The target is a RiboL-PSP-HEPN domain-containing protein from Gammaproteobacteria.

Target sequence: MILKLSNYHSVLYCATDPNRPIEKEAIAKGIELNVDDLKLAKILKECDKHLQRINEAYSDMTAFMLLTSDKYENLSKDEVQALDQYLFRFTKLQDAMGEKLFKALLGKFAENTDRLSFLDVIKKLEKYIALDIANEWHDLRKIRNQLAHEYEDDPIGMANSINLIYAKKAVIGSIYLAIKTKCDEIFSV

Starting nanobody, numbered sequentially along the chain: QVQLVESGGGLVQAGDSLRVSCAGSGFEFDMYAMGWFRQAPGKEREFVASIRFSGKTNYADSVRGRFTISRDNAESMMYLQMNSLKPEDTAVYYCAAGPEFLRSLRRPEDYTYWGQGTQVTVSS

Predicted structure:
Amino acid sequence: MILKLSNYHSVLYCATDPNRPIEKEAIAKGIELNVDDLKLAKILKECDKHLQRINEAYSDMTAFMLLTSDKYENLSKDEVQALDQYLFRFTKLQDAMGEKLFKALLGKFAENTDRLSFLDVIKKLEKYIALDIANEWHDLRKIRNQLAHEYEDDPIGMANSINLIYAKKAVIGSIYLAIKTKCDEIFSV
Amino acid sequence: QVQLVESGGGLVQAGDSLRVSCAGSGFEFDMYAMGWFRQAPGKEREFVASIRFSGKTNYADSVRGRFTISRDNAESMMYLQMNSLKPEDTAVYYCAAGPEFLRSLRRPEDYTYWGQGTQVTVSS
Repeated sequence: MILKLSNYHSVLYCATDPNRPIEKEAIAKGIELNVDDLKLAKILKECDKHLQRINEAYSDMTAFMLLTSDKYENLSKDEVQALDQYLFRFTKLQDAMGEKLFKALLGKFAENTDRLSFLDVIKKLEKYIALDIANEWHDLRKIRNQLAHEYEDDPIGMANSINLIYAKKAVIGSIYLAIKTKCDEIFSV
Repeated sequence: QVQLVESGGGLVQAGDSLRVSCAGSGFEFDMYAMGWFRQAPGKEREFVASIRFSGKTNYADSVRGRFTISRDNAESMMYLQMNSLKPEDTAVYYCAAGPEFLRSLRRPEDYTYWGQGTQVTVSS
């Protein structure tokens, strides 16, 4: 038997250069890719990058977190840059997971997600990959909605919302990594 | 490079206490559930205890009340305090890290990263 990488692992092998699209790397390496595995791998590569940037920004923030309203109003330029990167990447990871990753994964189980509600997507995901994430994901959505309604002229509300999302780094990261681990296990063949 | 390194194993007498430790590196320790497994010669690797990043614990029935699992996320450390040791506790003890939000953390396949193990021997 000729030993071959699974199509999923072949896509991961092609995803080693962050500056090059997976398709171009596959062509350069002479690898044919399944469309569904390519879609999933592209989403995972995007999520990996967001998590990497979250972790880097978080490390830069530990020296000045948590915020009071006074500290929020007196953040240095470098502190603002770290905070903005954290919030941007947190939001991007959450969006990529909720809008793309969960649905792409359900598609691998032959589910049609076009007509599923958000709750139905989460319930099916938990069933297929034996996760228990619904309550934590709901909390993340509430915090994201709270932050989206804050205004720059309310430093108390902004500081509180930022402190909440800062406290959720481990939660969003853990949800993503659990899903990624299951993708690797289920589709490694 | 993900590494889990156990330490603190050794030879003790029945009834003694022993504390084994696990140091984690190369991954975001605070995003993972952690567990202890053990394997006696000729037996399958069996669950001992797990601890979620929140601190929630679970124990095998054979060790409940005698063993205590704990973690220090700031230092990337996990511990197993083993009291009232018995000869049947003799095994290689393995540290493991796995996804937090699995419904069950009792099976070896629930865990992604593994240490090399530390020998615990309990003489009668």

All structures and binding effects described here are predicted by computation, not measured at the bench.

## Design 1: F101Q

Substituting F101Q in the nanobody's CDR3 greatly reduces predicted binding. The phenylalanine lies against target I133, E136, S174 and I175, where a loop meets helical surface, and its backbone hydrogen-bonds to that of target D132. With glutamine, the complex cannot be modelled reliably. Losing the ring's nonpolar surface may be too costly in this setting, and the starting nanobody remains the reference.

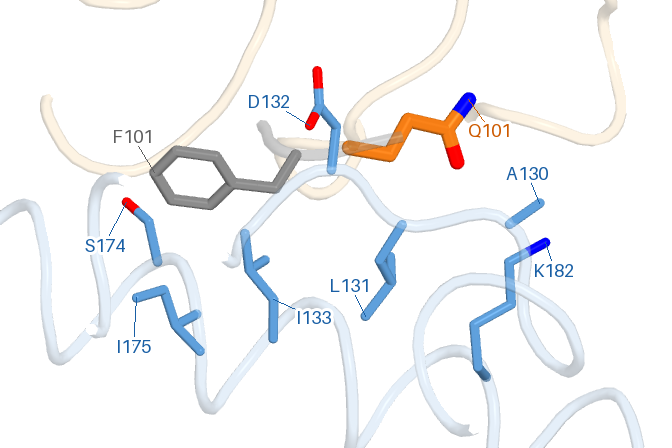
F101Q overlaid on the earlier pose near target D132, I133, S174 and I175, with the old side chain gray, the new one orange and target residues blue. Only one of the repeated predictions is pictured each time, with dashes for its possible hydrogen bonds; the description keeps to bonds found in a majority of the models.

## Design 2: M31Y

With M31Y in CDR1, predicted binding is much stronger. The methionine rests on target L51, K169, A170, G173 and L177, a helical patch where glycine and alanine leave room for a large side chain. Tyrosine keeps these contacts, trades a backbone hydrogen bond to target S174 for packing, and hydrogen-bonds to target N55. Its ring probably fills the space while the hydroxyl reaches the polar rim. This becomes the reference.

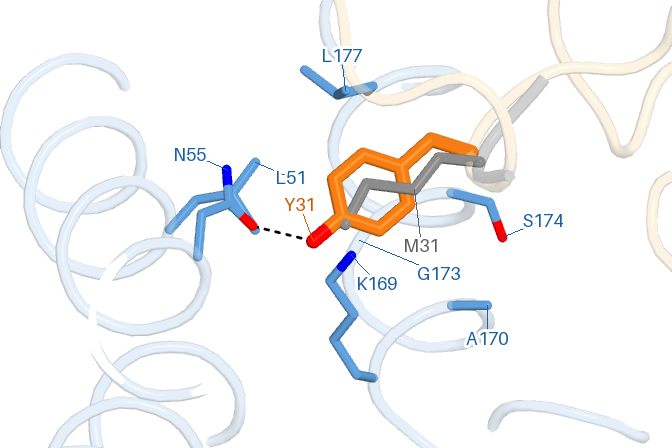
M31Y among target L51, N55, K169, A170, G173, S174 and L177.

## Design 3: F101R and L102V

The CDR3 pair F101R and L102V scores far below the reference. Binder F101 and L102 both touch L131 in the target loop, and once they are replaced no dependable binding mode emerges. A charge beside the target's isoleucines could be responsible, as could the shorter reach of valine. Neither is kept.

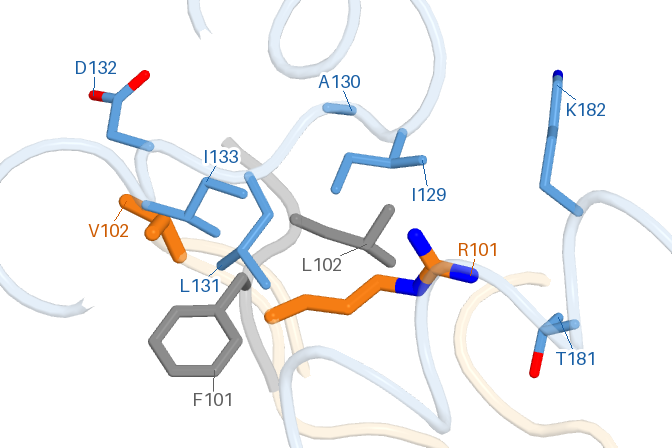
F101R and L102V near target A130, L131, D132 and I133.

## Design 4: F53L and F101K

Combining F53L in CDR2 with F101K is predicted to diminish binding sharply. In the reference, binder F53 covers target V171 and S174, close to the surface that F101 occupies. The variant's placement is too uncertain for its contacts to be read. Lysine may suit the largely nonpolar site poorly, though two rings go at once. The reference stands.

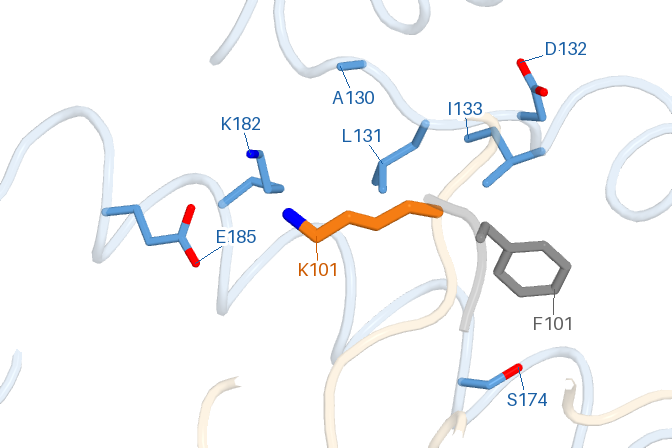
F101K overlaid on the earlier pose near target L131, D132, I133 and S174.

## Design 5: K56S and T112I

Predicted binding is improved by K56S in CDR2 together with T112I in CDR3. Neither lysine nor serine at position 56 makes lasting contact with the target. Binder T112 only grazes target T181, whereas the larger, nonpolar isoleucine settles against it. That is a plausible source of the gain, although the substitutions are not tested separately. Both pass into the new reference.

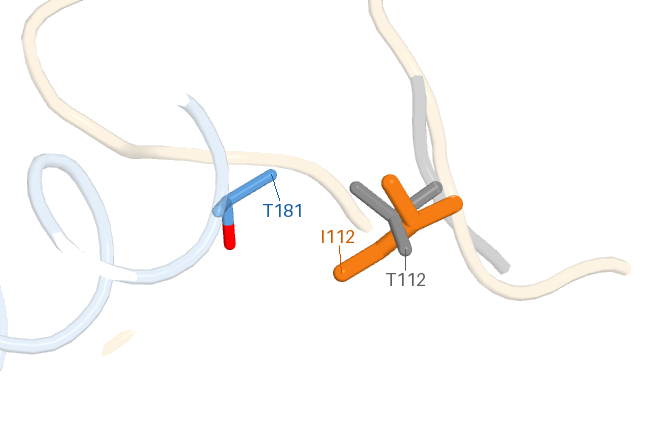
T112I beside target T181.

## Design 6: Y31L and F53H

Y31L with F53H is expected to hurt binding badly. Leucine still reaches target L51, A170, G173 and L177 and makes a backbone hydrogen bond to S174, but it loses K169 and the hydrogen bond to N55. Histidine retains only target A170, giving up V171 and S174. Both cover less of the helical face, and both are dropped.

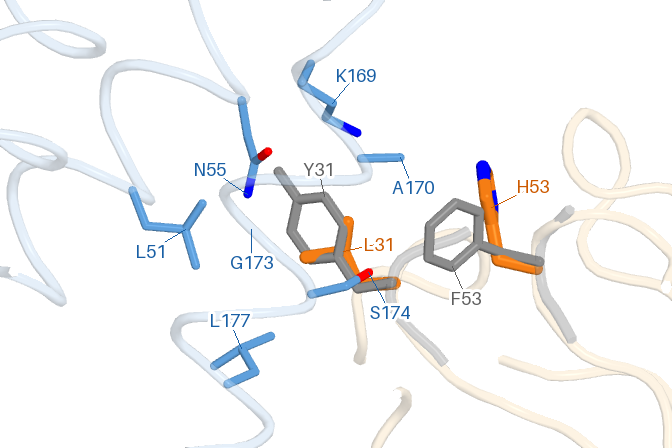
Y31L and F53H with target L51, N55, K169, A170, G173, S174 and L177.

## Design 7: Y31T and Y32A

Making Y31T and Y32A in CDR1 leaves predicted binding far weaker. Threonine touches target A170 and hydrogen-bonds to S174 but leaves most of the tyrosine's site empty, while alanine loses the contact Y32 had with target L177. The nanobody shifts, and the salt bridge from its D30 to target K169 breaks. Scattered new contacts apparently cannot compensate, so the reference stays.

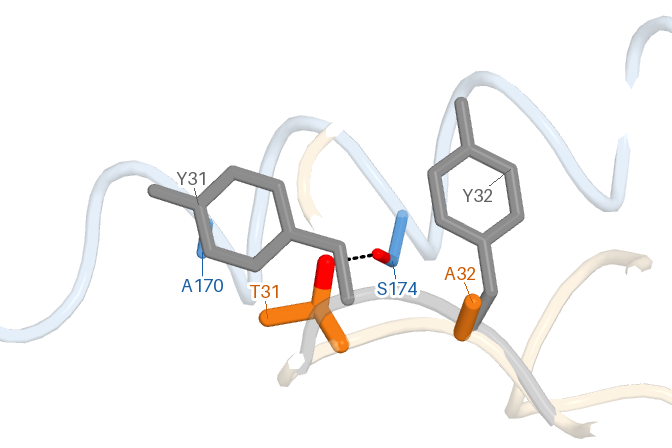
Y31T and Y32A near target A170 and S174, with the old binder overlaid on the new pose.

## Design 8: Y32F and L102A

A design carrying Y32F and L102A scores below the reference. Position 32 loses hold of target L177, and position 102 of target L131. As the nanobody repositions, its E100 meets target A170 and V171, but its E28 loses the salt bridge to target K169. These peripheral side chains may help set the binding angle, and both are left as they were.

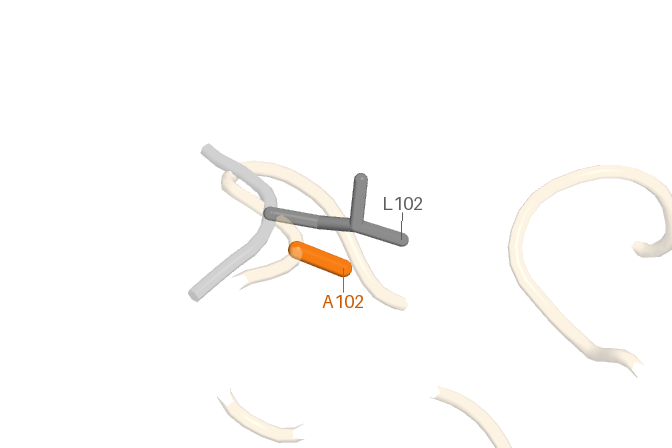
L102A with the old binder overlaid on the new pose and no target residue close enough to draw.

## Design 9: F53T

F53T alone leaves predicted binding essentially unchanged. The phenylalanine lies across target A170, V171 and S174, whereas threonine merely brushes A170. Shedding this packing at so little cost suggests that binder position 53 contributes little, and that the partner substitutions mattered more in designs 4 and 6. The reference keeps F53.

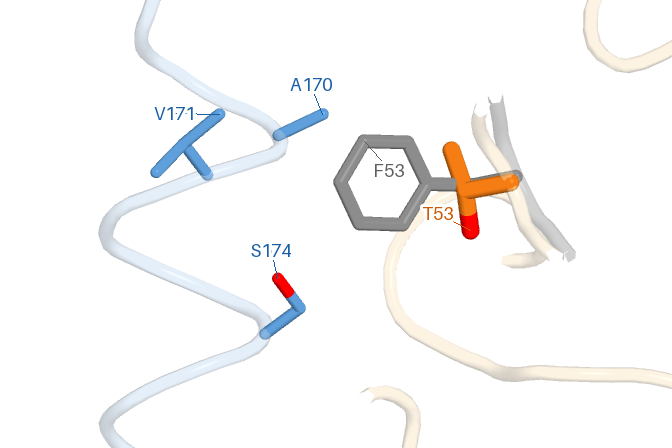
F53T beside target A170, V171 and S174.

## Design 10: Y32W

Predicted binding falls steeply with Y32W. Tryptophan still touches target L177, as tyrosine does, but the nanobody moves. Binder E28 loses target N55 and its salt bridge to K169, while binder Y113 gains a hydrogen bond to target T181. The larger ring seems to fit only by displacing the rest of the interface, and it is not adopted.

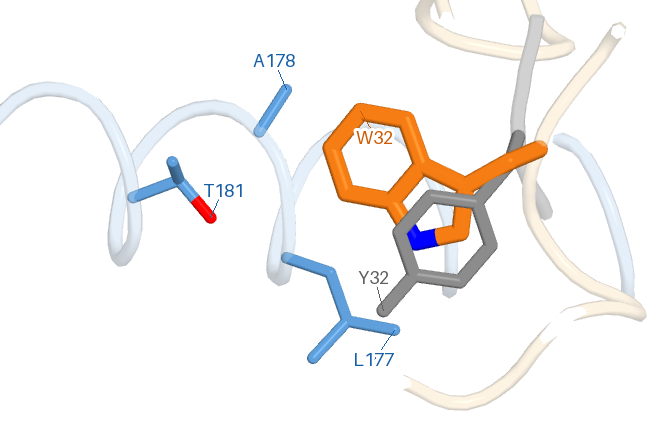
Y32W with target L177, A178 and T181.

## Design 11: M34I and F101I

M34I in CDR1 plus F101I scores well below the reference. Position 34 has no persistent target contact either way. Isoleucine at 101 keeps target E136, S174 and I175 and gains a backbone hydrogen bond to S174, but lets go of L131, D132 and I133, including the bond between backbones. Being nonpolar is probably not enough without engaging that loop, though M34I could also act indirectly. Neither carries forward.

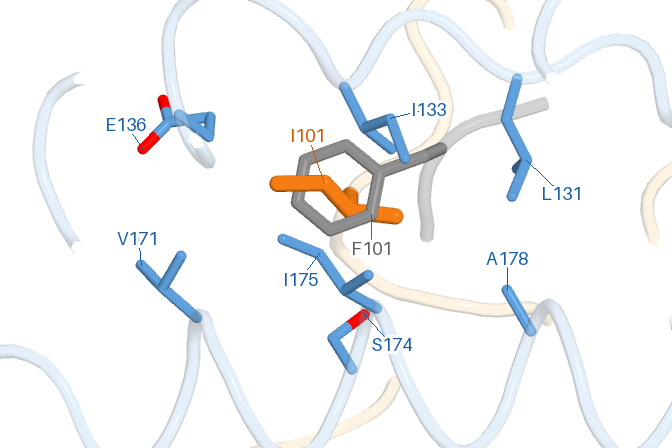
F101I among target L131, I133, E136, S174 and I175.

## Design 12: Y31W and F53M

Together, Y31W and F53M markedly reduce predicted binding. Tryptophan holds target L51, A170, G173 and S174 but misses N55, K169 and L177, and binder D30 loses its salt bridge. Methionine gives up only target V171. Since position 53 tolerates threonine, a poor fit of the bulkier ring at 31 is the likelier cause. The reference is retained.

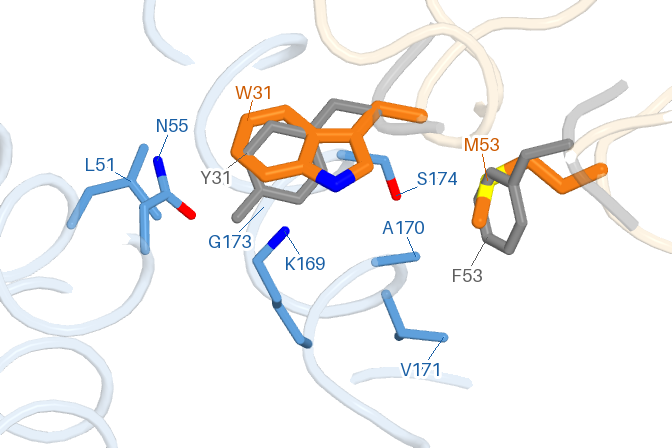
Y31W and F53M with target L51, N55, K169, A170, V171, G173 and S174.

## Design 13: Y31P

The single substitution Y31P is predicted to diminish binding severely. Proline reaches only target A170 and S174, with no bond to N55, and binder E28 and D30 both lose their salt bridges to target K169. Besides vacating the tyrosine's site, proline may distort CDR1 and pull those acidic residues away. Y31 stays.

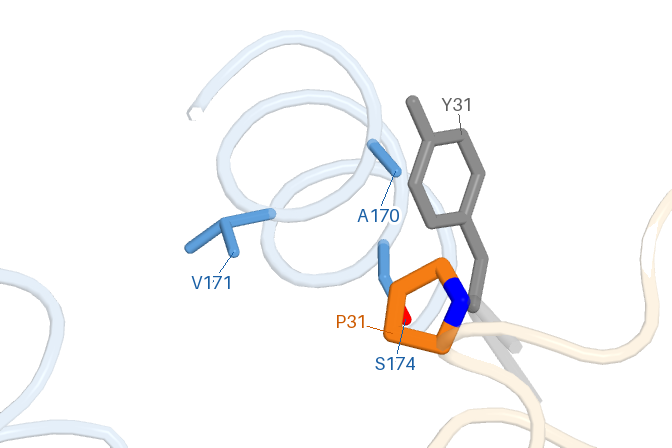
Y31P near target A170, V171 and S174, with the old binder overlaid on the new pose.

## Design 14: E100M and F101Q

Pairing E100M with F101Q in CDR3 is predicted to boost binding. Methionine touches target S174 as glutamate did, without the charge. Glutamine preserves the phenylalanine's contacts with target L131, D132, I133 and I175 and its backbone bond to D132, and adds hydrogen bonds to E136 and S174. The gain comes despite losing the D30 salt bridge and part of F53's packing on the binder side.

F101Q fared very differently in design 1, so its effect seems to depend on M100, on the substitutions acquired since, or on both. The pair enters the reference.

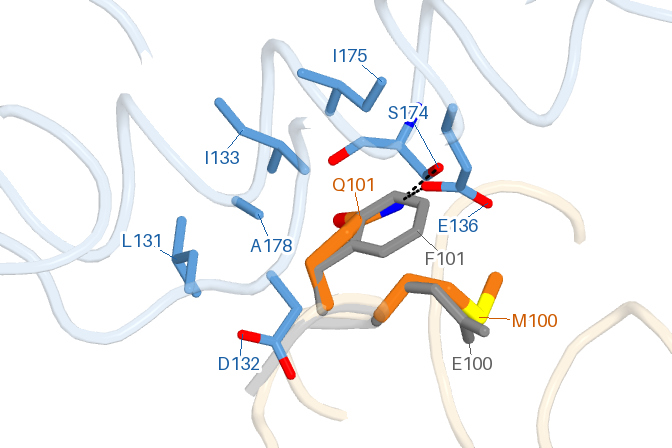
F101Q and E100M with target L131, D132, I133, E136, S174 and I175.

## Design 15: Y31F and Q101F

Predicted binding is far weaker with Y31F and Q101F. Phenylalanine at 31 keeps all the tyrosine's contacts except those with target N55. At 101 it keeps the backbone bond to target D132 but loses L131 and the hydrogen bonds to E136 and S174. Polar groups appear to matter, though the cost cannot be divided between the two sites. The reference holds.

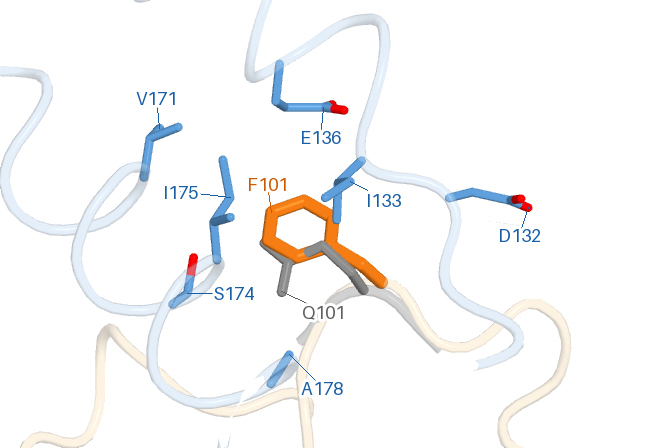
Q101F among target D132, I133, E136, S174 and I175.

## Design 16: Y31H and Y32D

The CDR1 substitutions Y31H and Y32D are expected to hurt binding greatly. They remove the tyrosines that cover target L51 and L177 and bond to N55, and the variant finds no trustworthy position on the target. A smaller, more polar ring and a carboxylate are plausibly ill suited to those leucines. Both tyrosines remain.

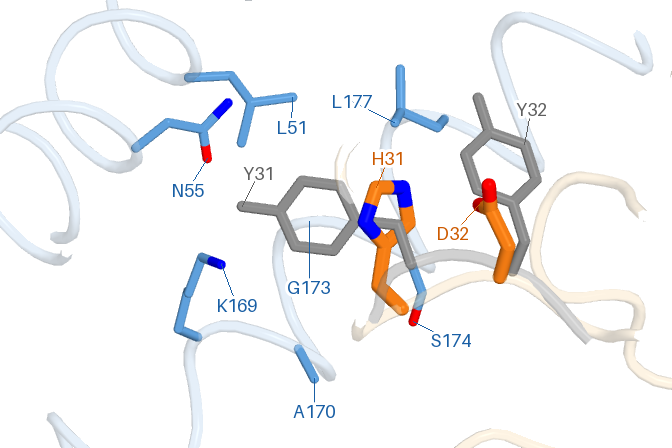
Y31H and Y32D overlaid on the earlier pose near target L51, N55, K169, G173 and L177.

## Design 17: Y31M and Q101F

Restoring two starting residues, through Y31M and Q101F, gives a design that scores far below the reference. Methionine covers much of the tyrosine's site but misses target N55, and phenylalanine again lacks the hydrogen bonds to target E136 and S174. Binder D30 regains its salt bridge to target K169, which apparently cannot make up the difference. Neither reversion is kept.

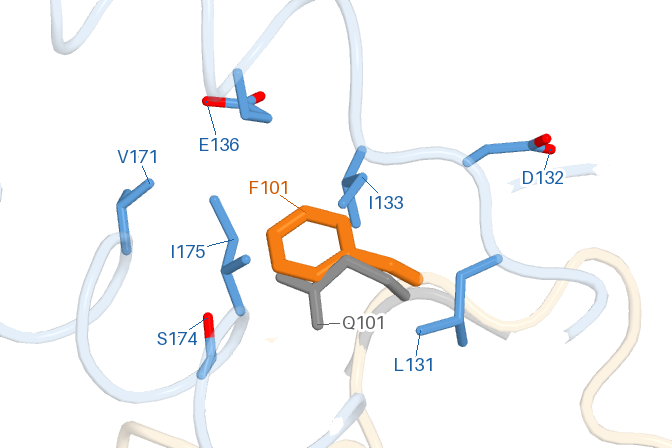
Q101F with target L131, D132, I133, E136, S174 and I175.

## What the target wants from a binder

The best design overall is design 14, carrying M31Y, K56S, E100M, F101Q and T112I. Its interface is modelled with confidence, and its predicted binding is much stronger than that of the starting nanobody.

Final sequence: QVQLVESGGGLVQAGDSLRVSCAGSGFEFDYYAMGWFRQAPGKEREFVASIRFSGSTNYADSVRGRFTISRDNAESMMYLQMNSLKPEDTAVYYCAAGPMQLRSLRRPEDYIYWGQGTQVTVSS

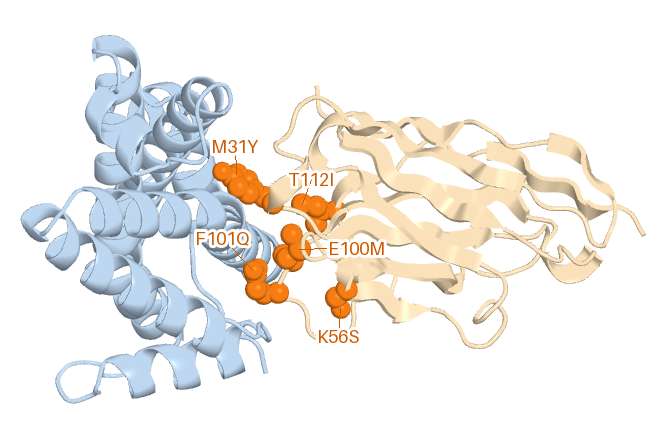
The final complex, with the target pale blue, the binder pale orange and side chains that differ from the start as orange spheres.

The predictions favor an interface built on binder positions 31 and 101. At 31 they prefer tyrosine, which lies over target A170 and G173, between L51 and L177, and hydrogen-bonds to N55. At 101 they favor a residue that spans from the target's L131–I133 loop to S174 and I175 while keeping the backbone bond to D132. Phenylalanine does this, and so does glutamine, with added hydrogen bonds, in a design that also has Y31 and M100.

Around these, the favored designs keep binder Y32 against target L177, P99 against A178, L102 against L131, and I112 against T181. Binder E28 and R103 finish in salt bridges with target K169 and D132. Position 53 seems tolerant, and the D30 salt bridge appears dispensable.

The predictions argue against proline at 31, tryptophan at 32 and changes that shift CDR1 away from target N55 and K169. Other replacements for Y31, and lysine, arginine or isoleucine at 101, also look unfavorable, although most of that evidence comes from paired substitutions.